Side-chain preferences at an antibody interface with a bacterial glutathione S-transferase domain

The target was a bacterial glutathione S-transferase N-terminal domain-containing protein, of which the sequence used may represent a single domain. Its site spanned helices and loops, combining a patch of aromatic, proline and cysteine side chains with several charged and polar residues.

Target sequence: MNLILYQFPECPYCQKVLKVIEELKIDVQLKNTRTSSKDREELIALNGKTQVPCLVIDKKPMLESDDIVAWLRKNYAA

The binder was an antibody Fv, with this starting sequence: VH: QVQLVQSGAEVKKPGASVKVSCKASGYTFTDYVIHWVRQAPGQGLEWMGYINPKRGSTKYNEKFKGKATMTSDTSASTAYMELSSLRSDDTAVYYCARDKKGIVFTLAYWGQGTTVTVSS VL: DIVMTQSPSTLSASVGDRVTITCKASQSILDDLAWYQQKPGKAPKLLISDASSLESGVPSRFSGSGSGTEFTLTISSLQPDDFATYFCQQTKDLPLTFGQGTKLEIK

Binder residues carry the prefix H: for the heavy chain or L: for the light chain, and unprefixed residues belong to the target. Numbering runs sequentially along each chain. At the start, the heavy chain covered F8, C11, P12 and Y13, while the light chain met R34, R40 and T50. All structures were modeled, and every effect on binding was predicted rather than measured.

The mutation H:D99E, in CDR-H3, sharply decreased predicted affinity relative to the starting design. The aspartate had rested against Y13 and hydrogen-bonded to it, whereas the glutamate variant could not be placed reliably on the target. Since the charge was unchanged, the extra methylene probably put the carboxylate in an unsuitable position.

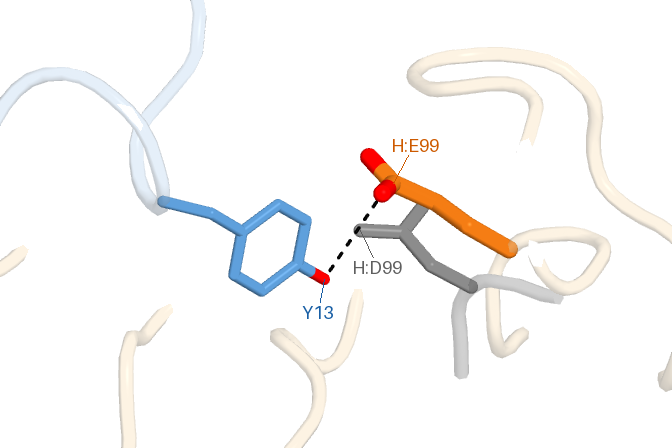
H:D99E is shown beside target Y13, with the old side chain in gray, the new one in orange and the target residue in blue. Here and below, any dashes link polar atoms that lie close in one sampled model; the text counts only contacts that most of the models share.

With H:V104L, also in CDR-H3, the antibody was expected to be a much weaker binder. Valine had touched F8, C11, P12 and Y13 together, but leucine gave no dependable model of the complex. Both are hydrophobic, which suggested that this patch required the compact shape of valine.

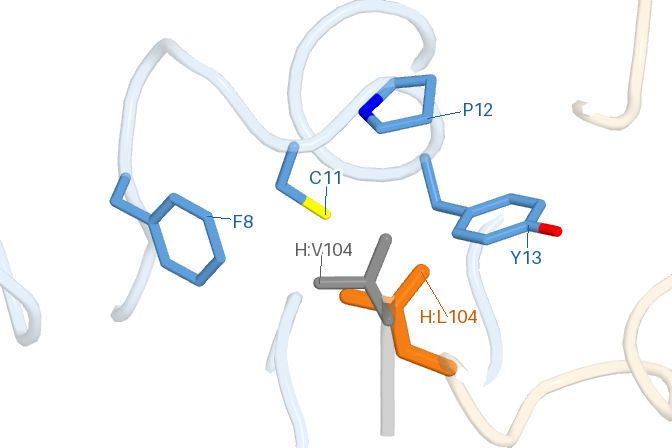
H:V104L is shown with target F8, C11, P12 and Y13.

The pair H:D99S and L:D32A was predicted to be severely damaging. It removed the aspartate that bonded to Y13 and a CDR-L1 aspartate that formed a salt bridge with R40, and the binding mode became uncertain. Either loss could have been responsible.

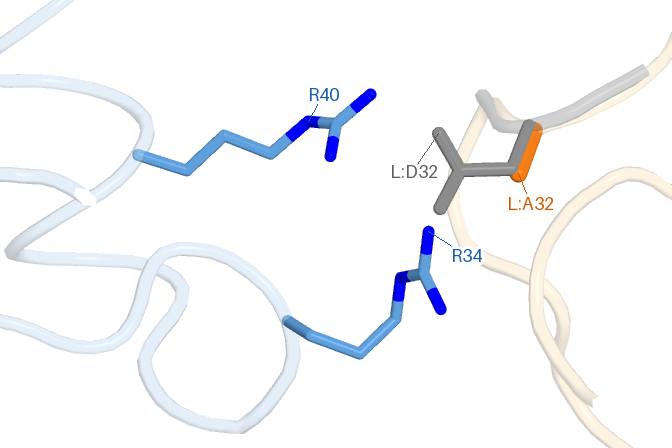
L:D32A is shown near target R34 and R40, with the variant laid onto the earlier design's pose.

Combining H:F105L in CDR-H3 with L:D50Y in CDR-L2 lowered predicted affinity greatly. The phenylalanine had lain against P12, and the aspartate had hydrogen-bonded to T50. No trustworthy arrangement emerged for the variant, so the loss of a flat ring at one position and the added bulk at the other both remained possible causes.

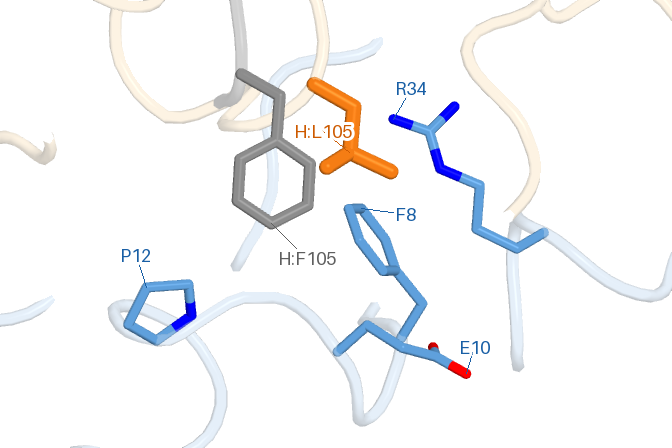
H:F105L is shown with target F8, E10, P12 and R34.

The CDR-H3 variant H:G102N was expected to be a weaker binder. Glycine had only grazed Q51 and V52, and the contacts of asparagine could not be assigned with confidence. The loop may have lacked room for a side chain, or needed a backbone conformation that glycine adopts more easily.

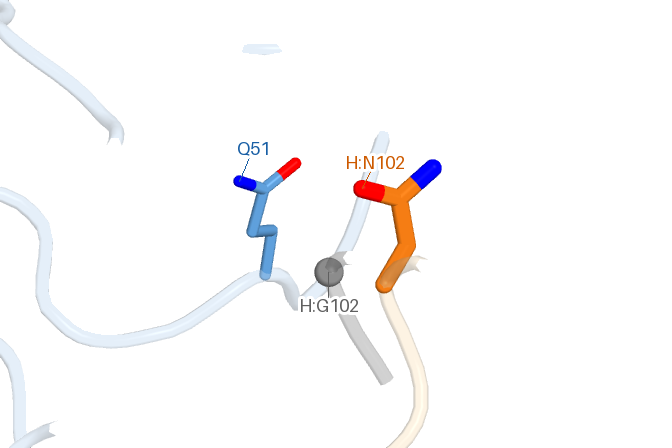
H:G102N is shown beside target Q51.

Predicted affinity increased with H:R55E in CDR-H2. Arginine had made only marginal contact with the similarly charged K19, whereas glutamate formed a salt bridge with it, a plausible source of the gain. Elsewhere, H:K54 came close to the like charge of K16. R34 gained packing against L:D32, but lost its salt bridge to L:D93 and both its packing and its like-charge contact with L:K92. This variant replaced the starting design as the best design so far.

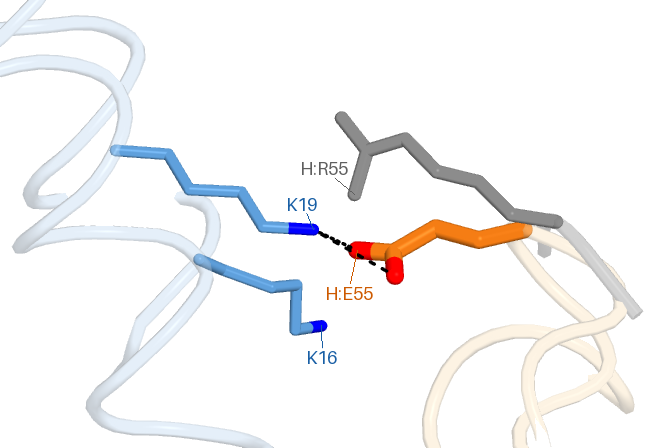
H:R55E is shown with target K16 and K19.

On that background, L:D31E in CDR-L1 was predicted to be tolerated, with essentially no change. Both acids formed a salt bridge with R40, whose long, flexible side chain could presumably accommodate either length. The mutation was not carried forward.

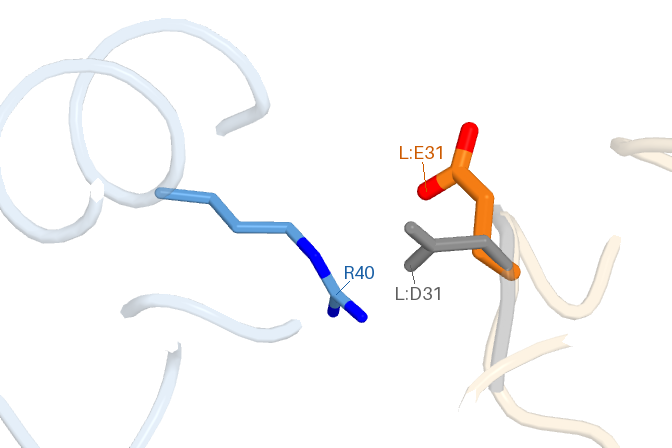
L:D31E is shown beside target R40.

Together, the CDR-H2 mutations H:N52F and H:E55L were predicted to be advantageous. Asparagine had scarcely reached P12, but phenylalanine lay against P12, Y13 and K16. Leucine gave up the salt bridge to K19 and leaned on K16, while H:Y32 lost its contact with Y13. Covering the rings and the hydrocarbon stem of the lysine may have outweighed those losses, although neither mutation could be credited alone. Both were retained.

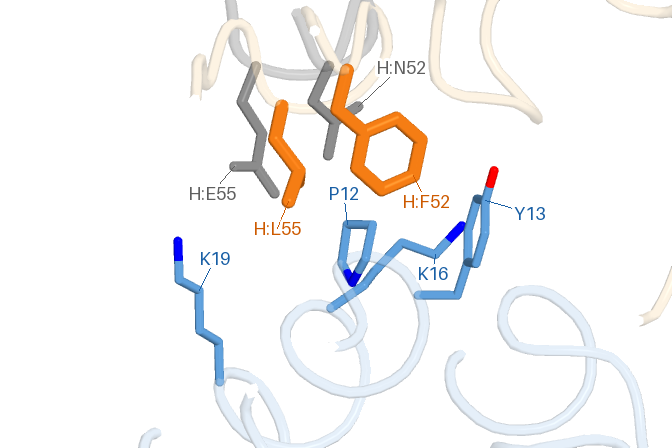
H:N52F and H:E55L are shown with target P12, Y13, K16 and K19.

Adding H:I103L in CDR-H3 gave a variant expected to be a stronger binder, and it became the best design so far. Isoleucine had made no consistent contact with the target, and leucine only brushed T50. So faint a contact did not explain the improvement.

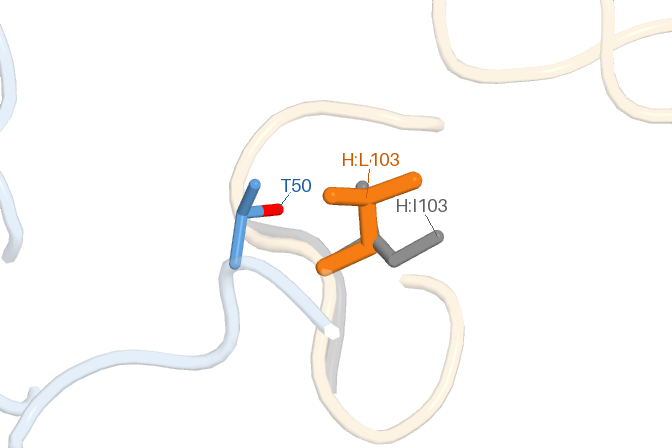
H:I103L is shown beside target T50.

When H:V33Y in CDR-H1 was paired with L:L30W in CDR-L1, predicted affinity fell steeply. The valine had fitted against P12 and Y13, with a backbone hydrogen bond to Y13, and the leucine had rested on R40. With the two larger aromatic residues, no convincing complex was obtained. Crowding was a likely cause, but it could not be assigned to either position.

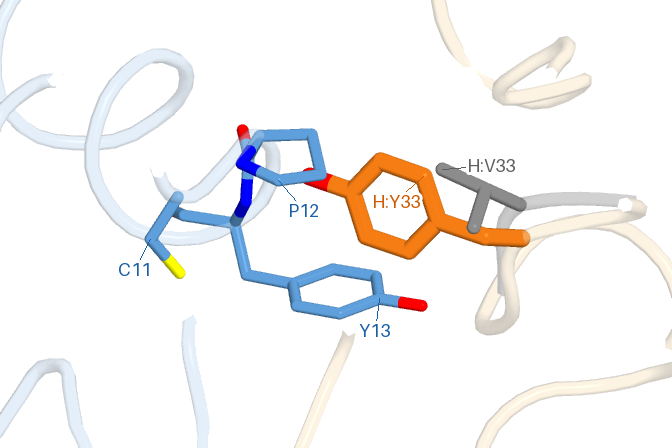
H:V33Y is shown near target C11, P12 and Y13, with the variant laid onto the earlier design's pose.

In CDR-L3, L:K92H increased predicted affinity. Histidine preserved the backbone hydrogen bond that lysine had made to R34 and added packing against that residue. A flat, largely neutral ring probably suited the arginine better than another positive charge did. H:F105 also gained contact with F8, and L:D50 formed a hydrogen bond to T50. The mutation joined the best design so far.

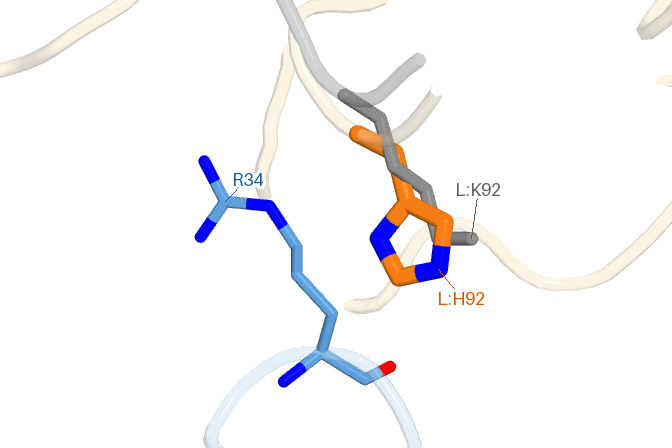
L:K92H is shown beside target R34.

The charge reversal H:K54E in CDR-H2 left predicted affinity about the same. Lysine had formed a salt bridge with D66 while lying near the positive K16. Glutamate instead contacted and paired with K16 while lying near the negative D66. Each charge apparently brought both an attraction and a repulsion, and lysine was kept.

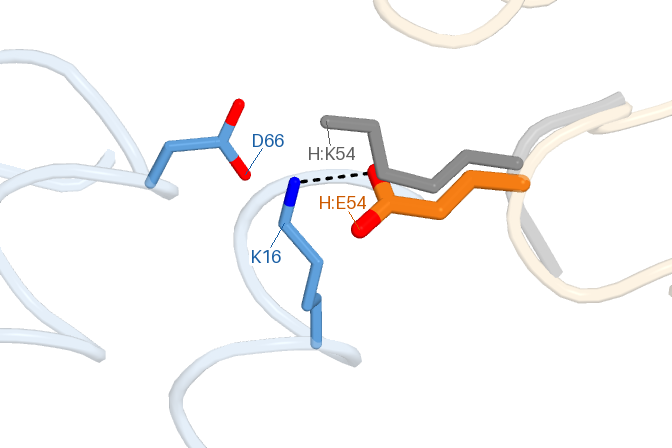
H:K54E is shown with target K16 and D66.

The CDR-H1 mutation H:V33L was predicted to be highly damaging. Leucine maintained the contacts of valine with P12 and Y13, including the backbone hydrogen bond, but H:V104 lost its contact with P12. A larger side chain here may therefore have disturbed the fit of a neighboring loop, a reading consistent with the earlier variant containing H:V33Y.

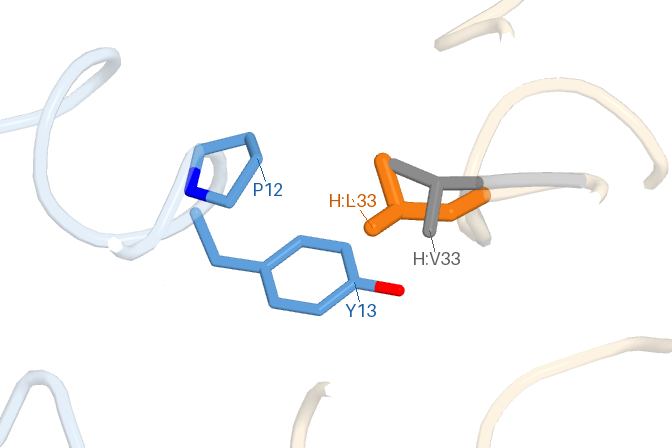
H:V33L is shown with target P12 and Y13.

A variant carrying L:H92T was expected to be a far weaker binder. Threonine lost the packing and backbone hydrogen bond that histidine had made with R34, and only skimmed that residue and F8. R34 also lost its salt bridge with L:D32 and its backbone hydrogen bond with L:T91. New packing and a salt bridge between L:D93 and R34 apparently could not replace this network.

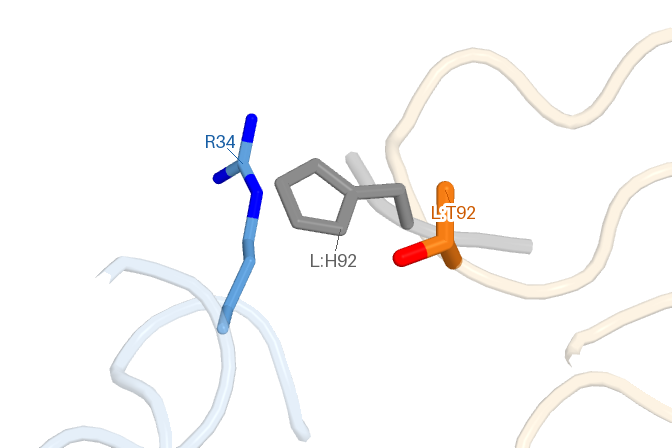
L:H92T is shown beside target R34.

Introducing H:Y50M in CDR-H2 along with L:H92Q caused a large decrease in predicted affinity. Methionine still touched P12, as tyrosine had. Glutamine kept the interactions of histidine with R34 and added a hydrogen bond to its backbone, while H:K101 gained a salt bridge with E64. However, both H:V104 and H:F105 lost contact with P12. The added polar bonds seemed to be worth less than this hydrophobic packing, although the effects of the two mutations could not be separated.

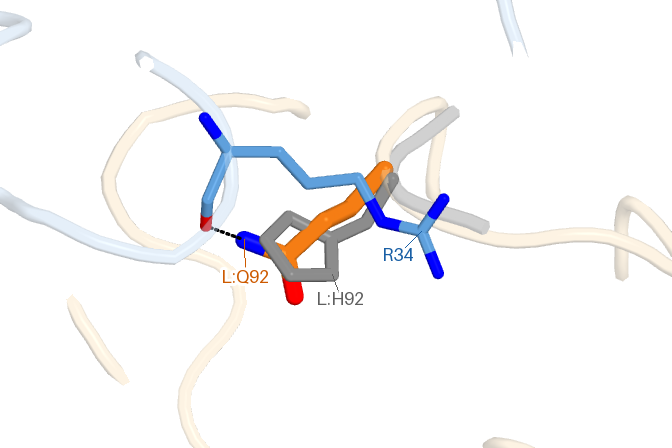
L:H92Q is shown beside target R34.

The combination of H:Y50W and L:H92L was predicted to be damaging. Tryptophan stayed against P12 and leucine against R34, but the backbone hydrogen bond from that light-chain position to R34 disappeared, as did the bond between L:D50 and T50. These losses may have accounted for the decline, with the share of each mutation unresolved. The best design so far was unchanged.

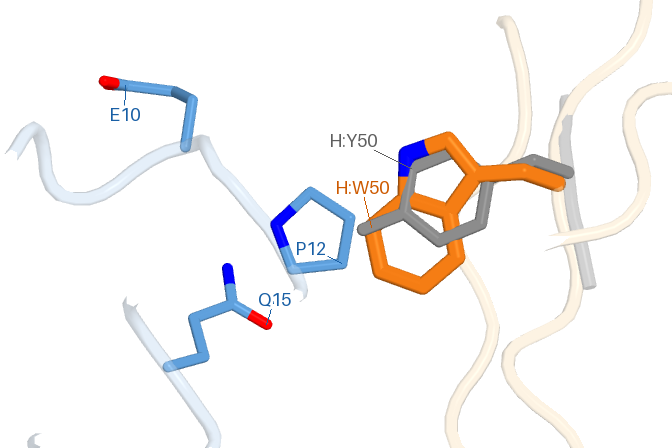
H:Y50W is shown with target E10, P12 and Q15.

The best design overall differed from the start by H:N52F, H:R55L (by way of glutamate), H:I103L and L:K92H. It was expected to be a much stronger binder than the starting design, and its interface was modeled with confidence.

Final sequence: VH: QVQLVQSGAEVKKPGASVKVSCKASGYTFTDYVIHWVRQAPGQGLEWMGYIFPKLGSTKYNEKFKGKATMTSDTSASTAYMELSSLRSDDTAVYYCARDKKGLVFTLAYWGQGTTVTVSS VL: DIVMTQSPSTLSASVGDRVTITCKASQSILDDLAWYQQKPGKAPKLLISDASSLESGVPSRFSGSGSGTEFTLTISSLQPDDFATYFCQQTHDLPLTFGQGTKLEIK

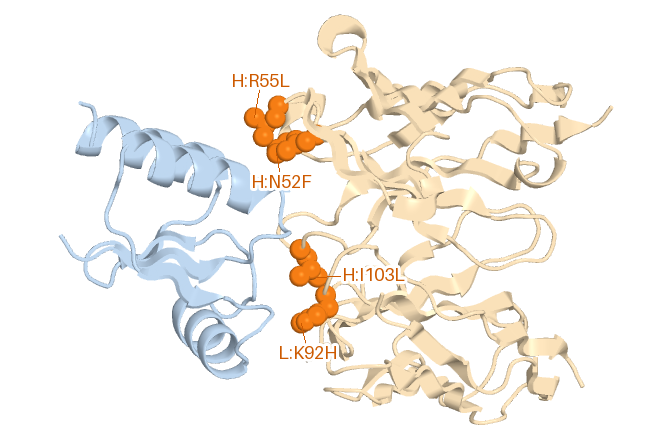
The whole final complex is shown with the target in pale blue, the binder in pale orange and the side chains that differ from the start as orange spheres.

Taken together, the predictions favored a closely fitted hydrophobic surface around P12 and Y13. This comprised compact valines at H:V33 and H:V104 and aromatic rings at H:Y50, H:F52 and H:F105, with H:L55 against the nearby K16, although the evidence for those rings and that leucine came from paired mutations. Within CDR-H3, they also favored the short acid H:D99 for bonding to Y13, glycine at H:G102 and, for unclear reasons, leucine at H:L103.

On the light chain, the favored design met R34 and R40 with acids at L:D31 and L:D32, the former replaceable by glutamate. It also held R34 through the ring of L:H92 and backbone hydrogen bonds from L:T91 and L:H92. The predictions argued against lengthening H:V33, H:D99 or H:V104 by even one carbon, against loosening the network around R34, and against accepting extra polar bonds at the expense of packing around P12.